Engineer: The target is a CdiI immunity protein domain-containing protein from Cellulosimicrobium. The site is mostly helical, with adjoining loops, and the binder is a 65-residue minibinder.

Target sequence: MTTHHSLDAFFGSFFHQDWEEDYGSPAGALARFLDLVGPSRYDGLVDEIDSTLDRYRSDEQVVEWINGRLHAELYREAVGMPLRDWLLVVRGEVTARITASDLDGP

Starting binder: ARFVEARAGGKPQSISQRSMLYLLRRLRAEDEALYREAVAAIESGDPAREYRAYERVVDFFFSPD

Backbone model:
């Protein structure tokens, strides 16, 4: 069984060279991704983000992972902050969706 | 921009066609057999097979079991 980081696939497939045409903004791409994977995956995503932040302690390491290794085209200018800080924004959005789902329970 | 349907979580969802192509490229490197099956389904001309192939690709990367 292959264990994959969903974040690797997210960054590598959503942030191609024409991603702004497809998704409009980094927040737009994120929203589409979170809608696609659904609430059952959100706890796992938080765990992936935490593991990623622990592994990549500097913005340079995060940039190399996202744009170097994964061949994404997601630059600081588009997100308005260092990419490592944007991972914290992503984590915040995922946790907000978890909270919203709990409040809308059965 | 063109989007393709890839169900996740019980509701129809979509991902851009370009994003799906990059997922297929990654899939080829990680599971060539599944990649070949997905491509055959997409090229079959059968919309139902194509839709299920997109779902399998999304599930492989985003809902592994």
């Amino acid at each position: 069984m292959t264990t994959h980081h969903s974040l690797d696939a997210f960054f590598g497939s959503f942030f191609h060279q024409d991603w702004e045409e497809d998704y409009g903004s980094p927040a737009g791409a994120l929203a589409r991704f979170l809608d696609l994977v659904g609430p059952s995956r959100y706890d796992g995503l938080v765990d992936e983000i935490d593991s990623t932040l622990d592994r990549y302690r500097s913005d340079e390491q995060v940039v190399e992972w996202i744009n170097g290794r994964l061949h994404a085209e997601l630059y600081r200018e588009a997100v308005g902050m260092p990419l490592r800080d944007w991972l914290l924004v992503v984590r915040g959005e995922v946790t907000a969706r978890i909270t919203a789902s709990d409040l809308d329970g059965p | 921009a063109r989007f393709v349907e890839a169900r996740a979580g019980g509701k129809p969802q979509s991902i851009s066609q370009r994003s799906m192509l990059y997922l297929l490229r990654r899939l080829r490197a990680e599971d060539e057999a599944l990649y070949r099956e997905a491509v055959a389904a997409i090229e079959s001309g059968d919309p139902a097979r194509e839709y299920r192939a997109y779902e399998r690709v999304v599930d492989f990367f985003f809902s592994p079991d």

Analyst: The site combines nonpolar residues, including Phe10, Phe14, Phe33, Leu36 and Val37, with an acidic patch at Asp18, Glu21 and Asp22. All structures and binding changes here are computed, with no measurement to confirm them.

Engineer: The first trial is A1S. The binder's Ala1, in a loop, only grazes the target's Glu21 and Asp22. Is the variant predicted to bind more tightly or more loosely than the start?

Analyst: More tightly in the prediction, so A1S is kept. Ser1 hydrogen-bonds to the target's Asp22 and the backbone of Glu21. A hydroxyl probably suits this acidic patch better than a methyl group.

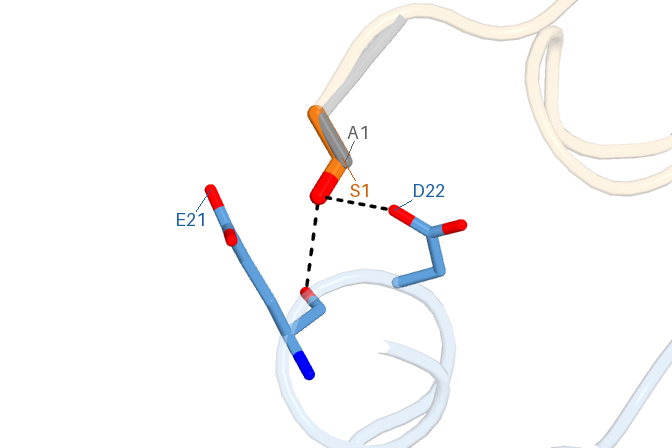
A1S beside the target's Glu21 and Asp22, with the old side chain gray, the new one orange and target residues blue. Each close-up shows one of several predicted models, with close polar atoms joined by dashes; the text counts only contacts that most of the models share.

Engineer: F60H replaces the binder's Phe60, which rests against the target's His4 from helix 3. Is the variant predicted to bind less well than the best design so far?

Analyst: No, comparable binding is predicted, and Phe60 stays. His60 makes no lasting target contact, suggesting the lost one matters little.

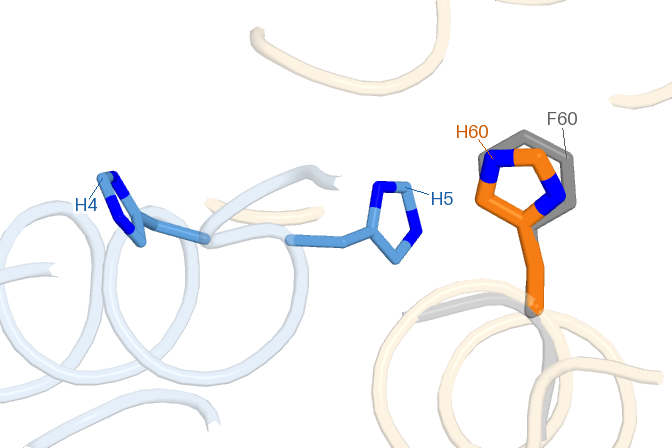
F60H with the target's His4 and His5.

Engineer: Y22R comes with R52D. The binder's Tyr22, in helix 1, lies against the target's Ser13 and His16, while its Arg52, in helix 3, has no regular contact. Any predicted binding penalty?

Analyst: None; a gain is predicted, and both are carried forward. Arg22 keeps those contacts and adds hydrogen bonds to the backbone of the target's Gly12 and His71, while Asp52 stays off the interface. Arginine's reach is a plausible cause, but this trial cannot separate the substitutions.

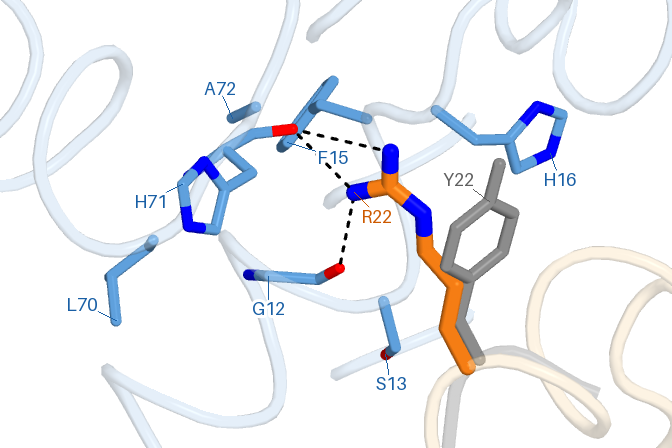
Y22R among the target's Gly12, Ser13, His16 and His71.

Engineer: In helix 1, the binder's Ser19 hydrogen-bonds to the target's Tyr23 and the backbone of Ser13. Is S19T expected to strengthen binding?

Analyst: No, it is predicted to be neutral and is not kept. Thr19 retains these bonds and also touches the target's Phe14. Contacts shift elsewhere, but the preserved hydroxyl probably explains the tolerance.

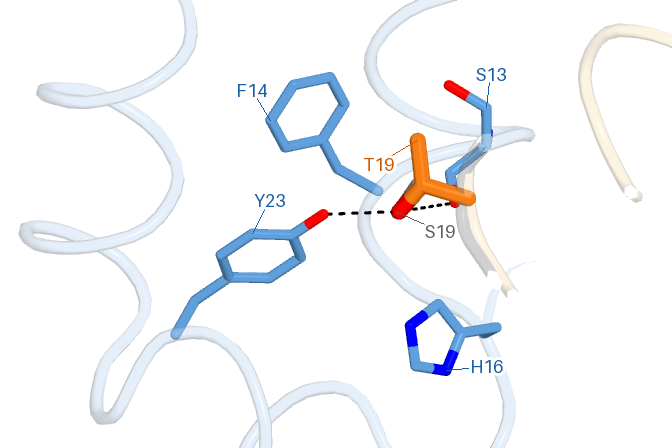
S19T with the target's Ser13, Phe14 and Tyr23.

Engineer: The binder's Ser14, in strand 2, hydrogen-bonds to the target's Arg32, and its terminal Asp65 just brushes the target's Arg41. What is the expected effect of S14T with D65N?

Analyst: No appreciable effect is expected, so neither is adopted. Thr14 still bonds to Arg32, though a backbone hydrogen bond goes, and Asn65 remains marginal. Both substitutions largely preserve the local interactions.

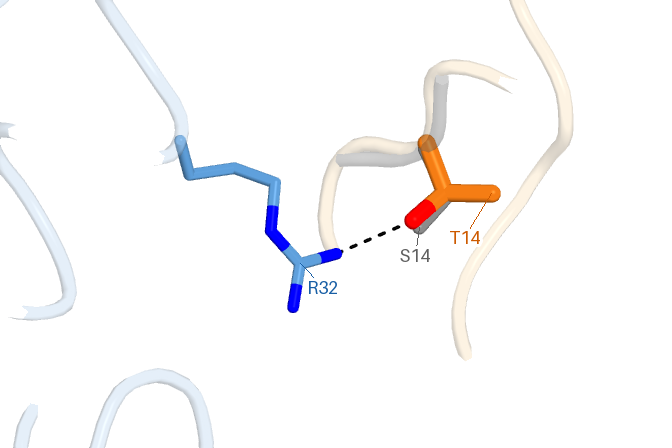
S14T beside the target's Arg32.

Engineer: S19P changes the binder's serine that bonds to the target's Ser13 and Tyr23. Is it predicted to outperform the best design so far?

Analyst: No, its predicted binding is far weaker, and Ser19 stays. Pro19 touches the target's Ser13 and His16 but loses the hydrogen bonds. Unlike serine and threonine, proline has no hydroxyl, and its ring may also strain helix 1.

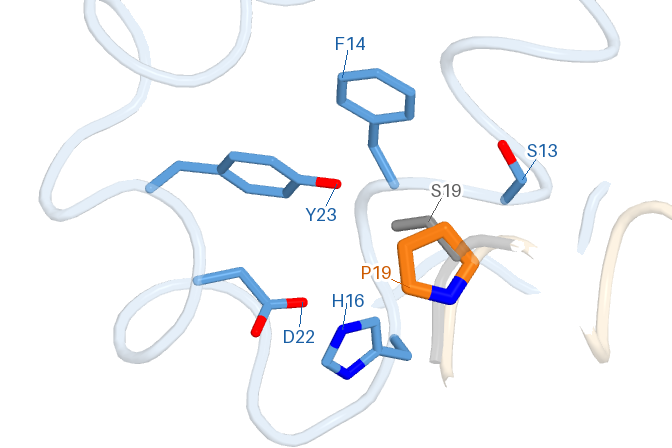
S19P with the target's Ser13, His16 and Tyr23.

Engineer: Next are R22G and F62V. The binder's Arg22 bonds to the target's Gly12 and His71. Its Phe62, in helix 3, nestles among the target's Ala9, Phe10, Phe14, Phe33, Leu36 and Val37. Is the modelled binding tighter or looser?

Analyst: Far looser in the prediction, so both are dropped. Gly22 hardly reaches the target's Ser13, and Val62 keeps only Val37. Lost hydrogen bonds and an underfilled pocket could each contribute, and their shares are unknown.

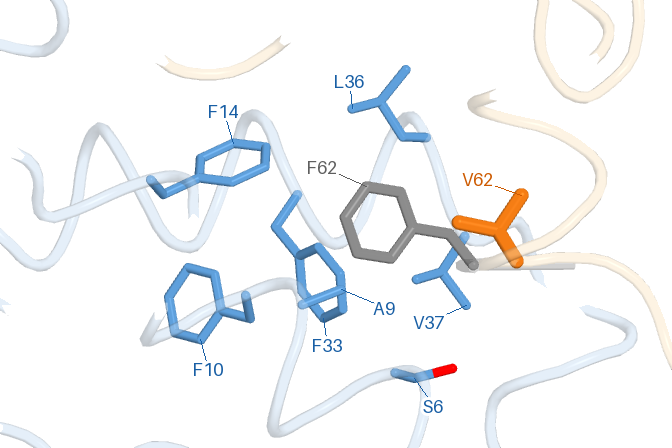
F62V amid the target's Phe10, Phe14, Phe33, Leu36 and Val37.

Engineer: The binder's Gly9 sits in a loop without a stable target contact. Is the G9N variant expected to bind less well?

Analyst: No, better binding is predicted, and Asn9 joins the best design so far. It settles against the target's Gly38. The side chain may supply surface contact that glycine cannot, though no new hydrogen bond appears.

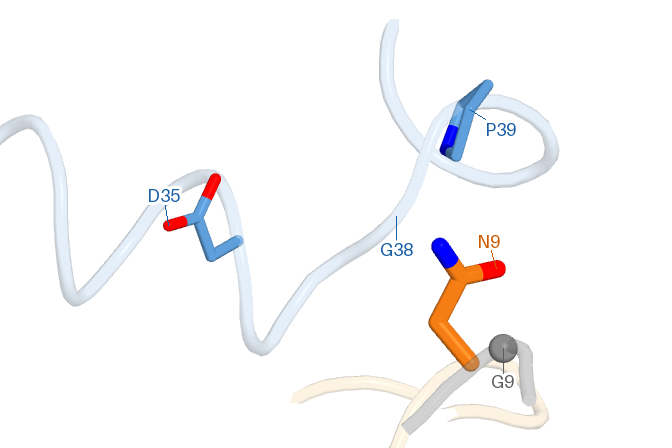
G9N near the target's Asp35, Gly38 and Pro39.

Engineer: R22Y restores tyrosine where the binder's arginine bonds to the backbone of the target's Gly12 and His71. Any computed binding penalty?

Analyst: Yes, a penalty is predicted, so Arg22 stays. Tyr22 still lies against the target's Ser13 and His16, but those bonds disappear. With Asp52 unchanged, this isolates a preference for arginine, probably because its guanidinium group can donate hydrogen bonds to backbone carbonyls.

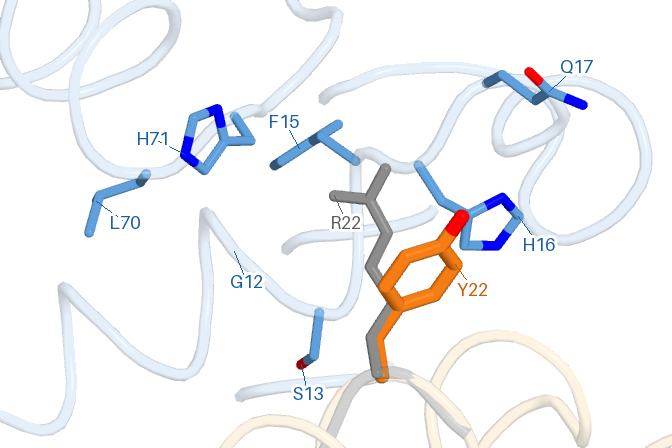
R22Y with the target's Gly12, Ser13, His16 and His71.

Engineer: The binder's Ala6, in strand 1, has no persistent contact, and its Ser14 bonds to the target's Arg32. Is A6V with S14T expected to strengthen binding?

Analyst: No, the pair is predicted to be neutral and is set aside. Val6 only skims the target's Leu36, probably too lightly to help, and Thr14 keeps a bond to Arg32. The binder's Arg18 loses salt bridges to the target's Glu21 and Asp22, with no net cost apparent.

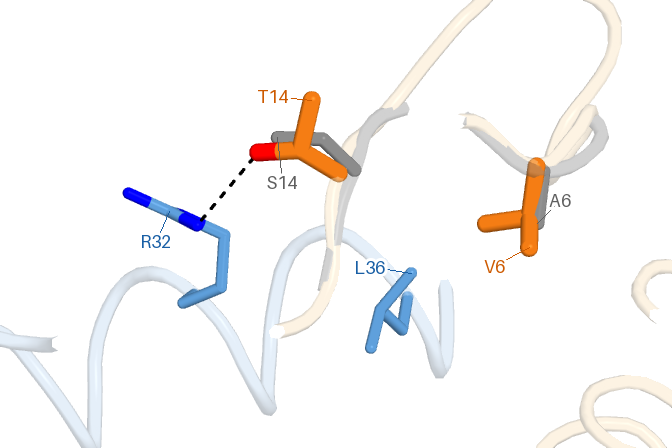
S14T and A6V with the target's Arg32 and Leu36.

Engineer: The binder's Asp65 now forms a salt bridge with the target's Arg41. What is the expected effect of D65N alone?

Analyst: Essentially none is expected, and Asp65 remains. Uncharged Asn65 makes only glancing contact with Arg41. A salt bridge at a presumably mobile chain end may be worth little.

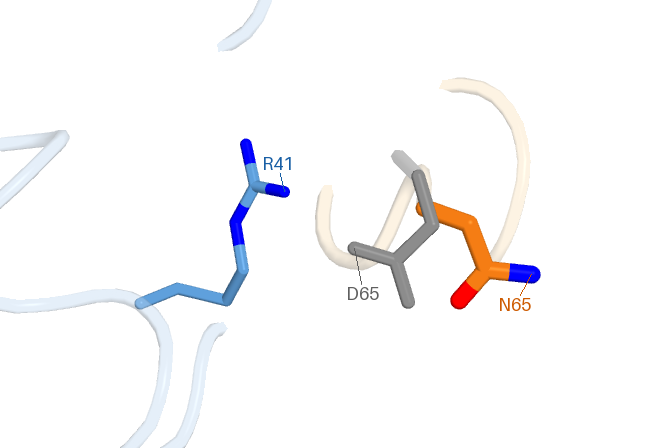
D65N beside the target's Arg41.

Engineer: L21Q and R25Q change helix 1 residues of the binder that have no sustained target contact. Is this variant predicted to outperform the best design so far?

Analyst: No, they are predicted to perform alike, and neither substitution is kept. The glutamines also stay clear of the target, which probably explains the result.

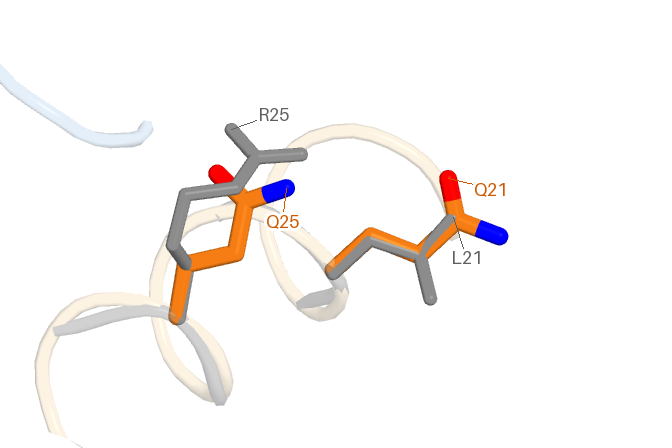
L21Q and R25Q, with no target residue close enough to draw.

Engineer: Now S14T comes alone, replacing the binder's serine that bonds to the target's Arg32. Is the computed binding tighter or looser?

Analyst: Neither; predicted binding is about the same, so Ser14 stays. Thr14 again gives up the backbone bond but remains hydrogen-bonded to Arg32. Either small hydroxyl side chain seems adequate.

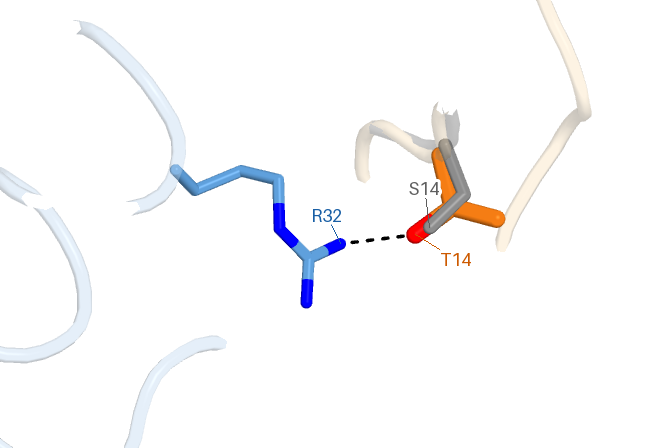
S14T with the target's Arg32.

Engineer: The binder's Phe60 by now has no consistent target contact. Is F60Y predicted to weaken binding?

Analyst: No, similar binding is expected, and the substitution is left out. Tyr60 finds no steady partner either. Together with histidine's result, that suggests a peripheral position.

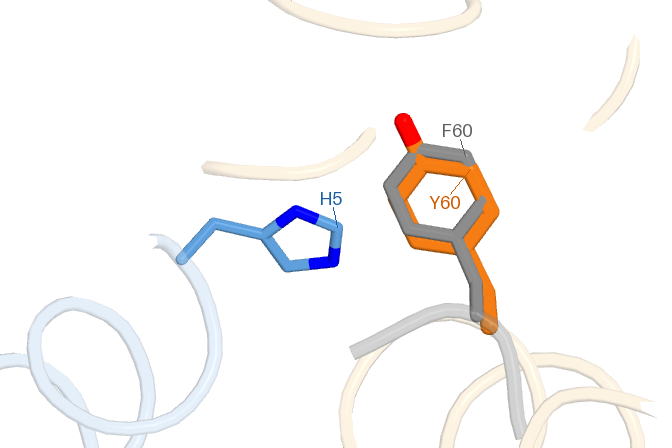
F60Y near the target's His5.

Engineer: F62H replaces the binder's phenylalanine in the pocket lined by the target's Phe10, Phe14, Phe33, Leu36 and Val37. Any predicted binding penalty?

Analyst: Yes, a large one is predicted, and Phe62 is retained. His62 only grazes the target's Leu36, Val37 and Arg41, while the binder's Phe61 shifts toward those residues. A smaller, polar ring is probably a poor match for this hydrophobic pocket.

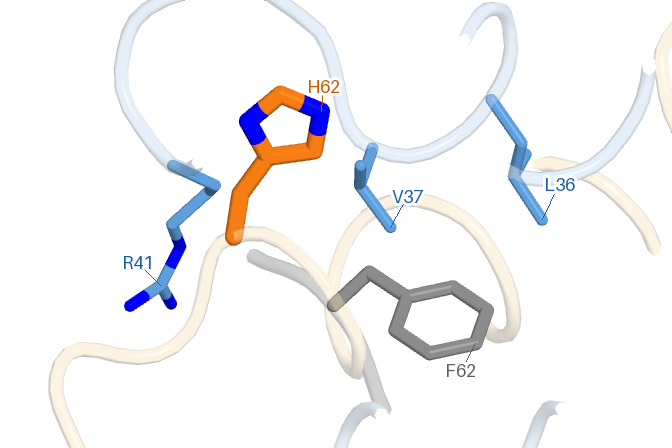
F62H with the target's Leu36, Val37 and Arg41, the old binder overlaid on the new pose.

Engineer: The binder's Arg26, in helix 1, leans on the target's Asp8 and Ala9. Is R26F expected to strengthen binding?

Analyst: No, the prediction is neutral, so Arg26 stays. Phe26 touches the target's Gly12 instead, apparently trading one modest contact for another.

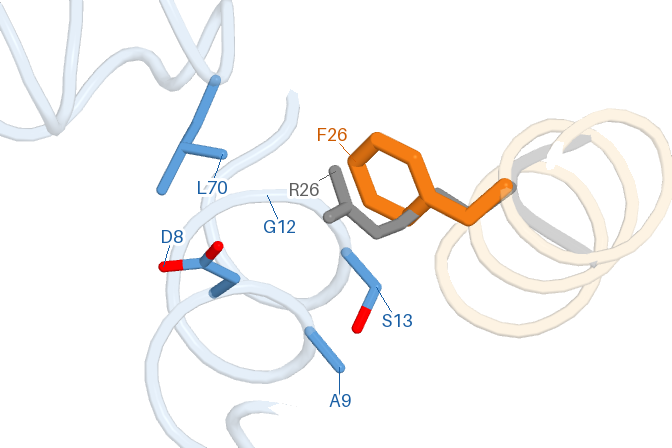
R26F with the target's Asp8, Ala9 and Gly12.

Engineer: The binder's Arg18, in helix 1, touches the target's His16 and forms salt bridges with Asp18, Glu21 and Asp22. What is the expected effect of R18N?

Analyst: No real change is expected, and it is not adopted. Asn18 keeps only the His16 contact, and the binder's Ser16 gains a hydrogen bond to that histidine. The contacts do not fully explain why losing the salt bridges costs so little.

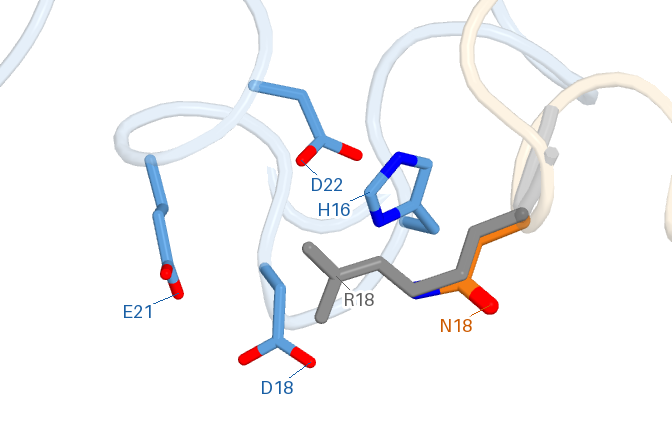
R18N with the target's His16, Asp18, Glu21 and Asp22.

Engineer: Which design is best overall?

Analyst: The one carrying A1S, G9N, Y22R and R52D. It is predicted to bind far better than the start, with a confidently modelled interface.

Final binder: SRFVEARANGKPQSISQRSMLRLLRRLRAEDEALYREAVAAIESGDPAREYDAYERVVDFFFSPD

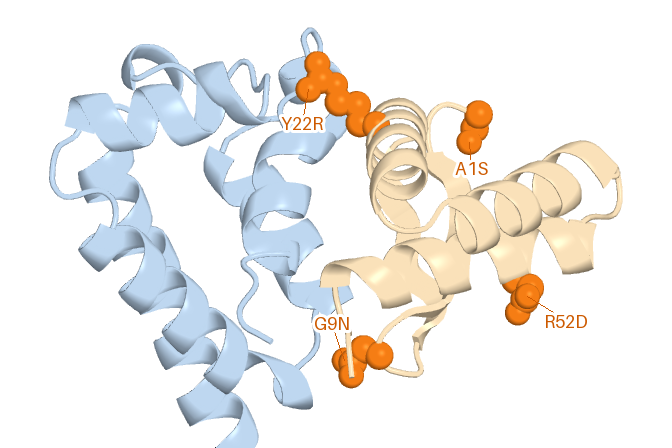
The final complex, with the target pale blue, the binder pale orange and side chains that differ from the start as orange spheres.

Engineer: What does this target want from a binder?

Analyst: The predictions favor a large nonpolar ring at binder position 62, filling the pocket around the target's Phe10, Phe14 and Phe33. They favor serine or threonine at 19 to bond with the target's Ser13 and Tyr23, and arginine at 22 to reach the backbone of its Gly12 and His71. Asparagine at 9 and serine at 1 are also predicted to help, though Ser1's contacts do not persist in the final model.

The binder's Ile15 lies against the target's Phe14 and Leu36, and its Ser16 bonds to the target's Asp22 and Tyr23, but neither position is varied here. Binder positions 6, 14, 18, 21, 25, 26, 60 and 65 tolerate the substitutions tried, even where salt bridges are lost. The predictions argue against proline at 19, histidine at 62, tyrosine in place of Arg22, and shrinking positions 22 and 62 together.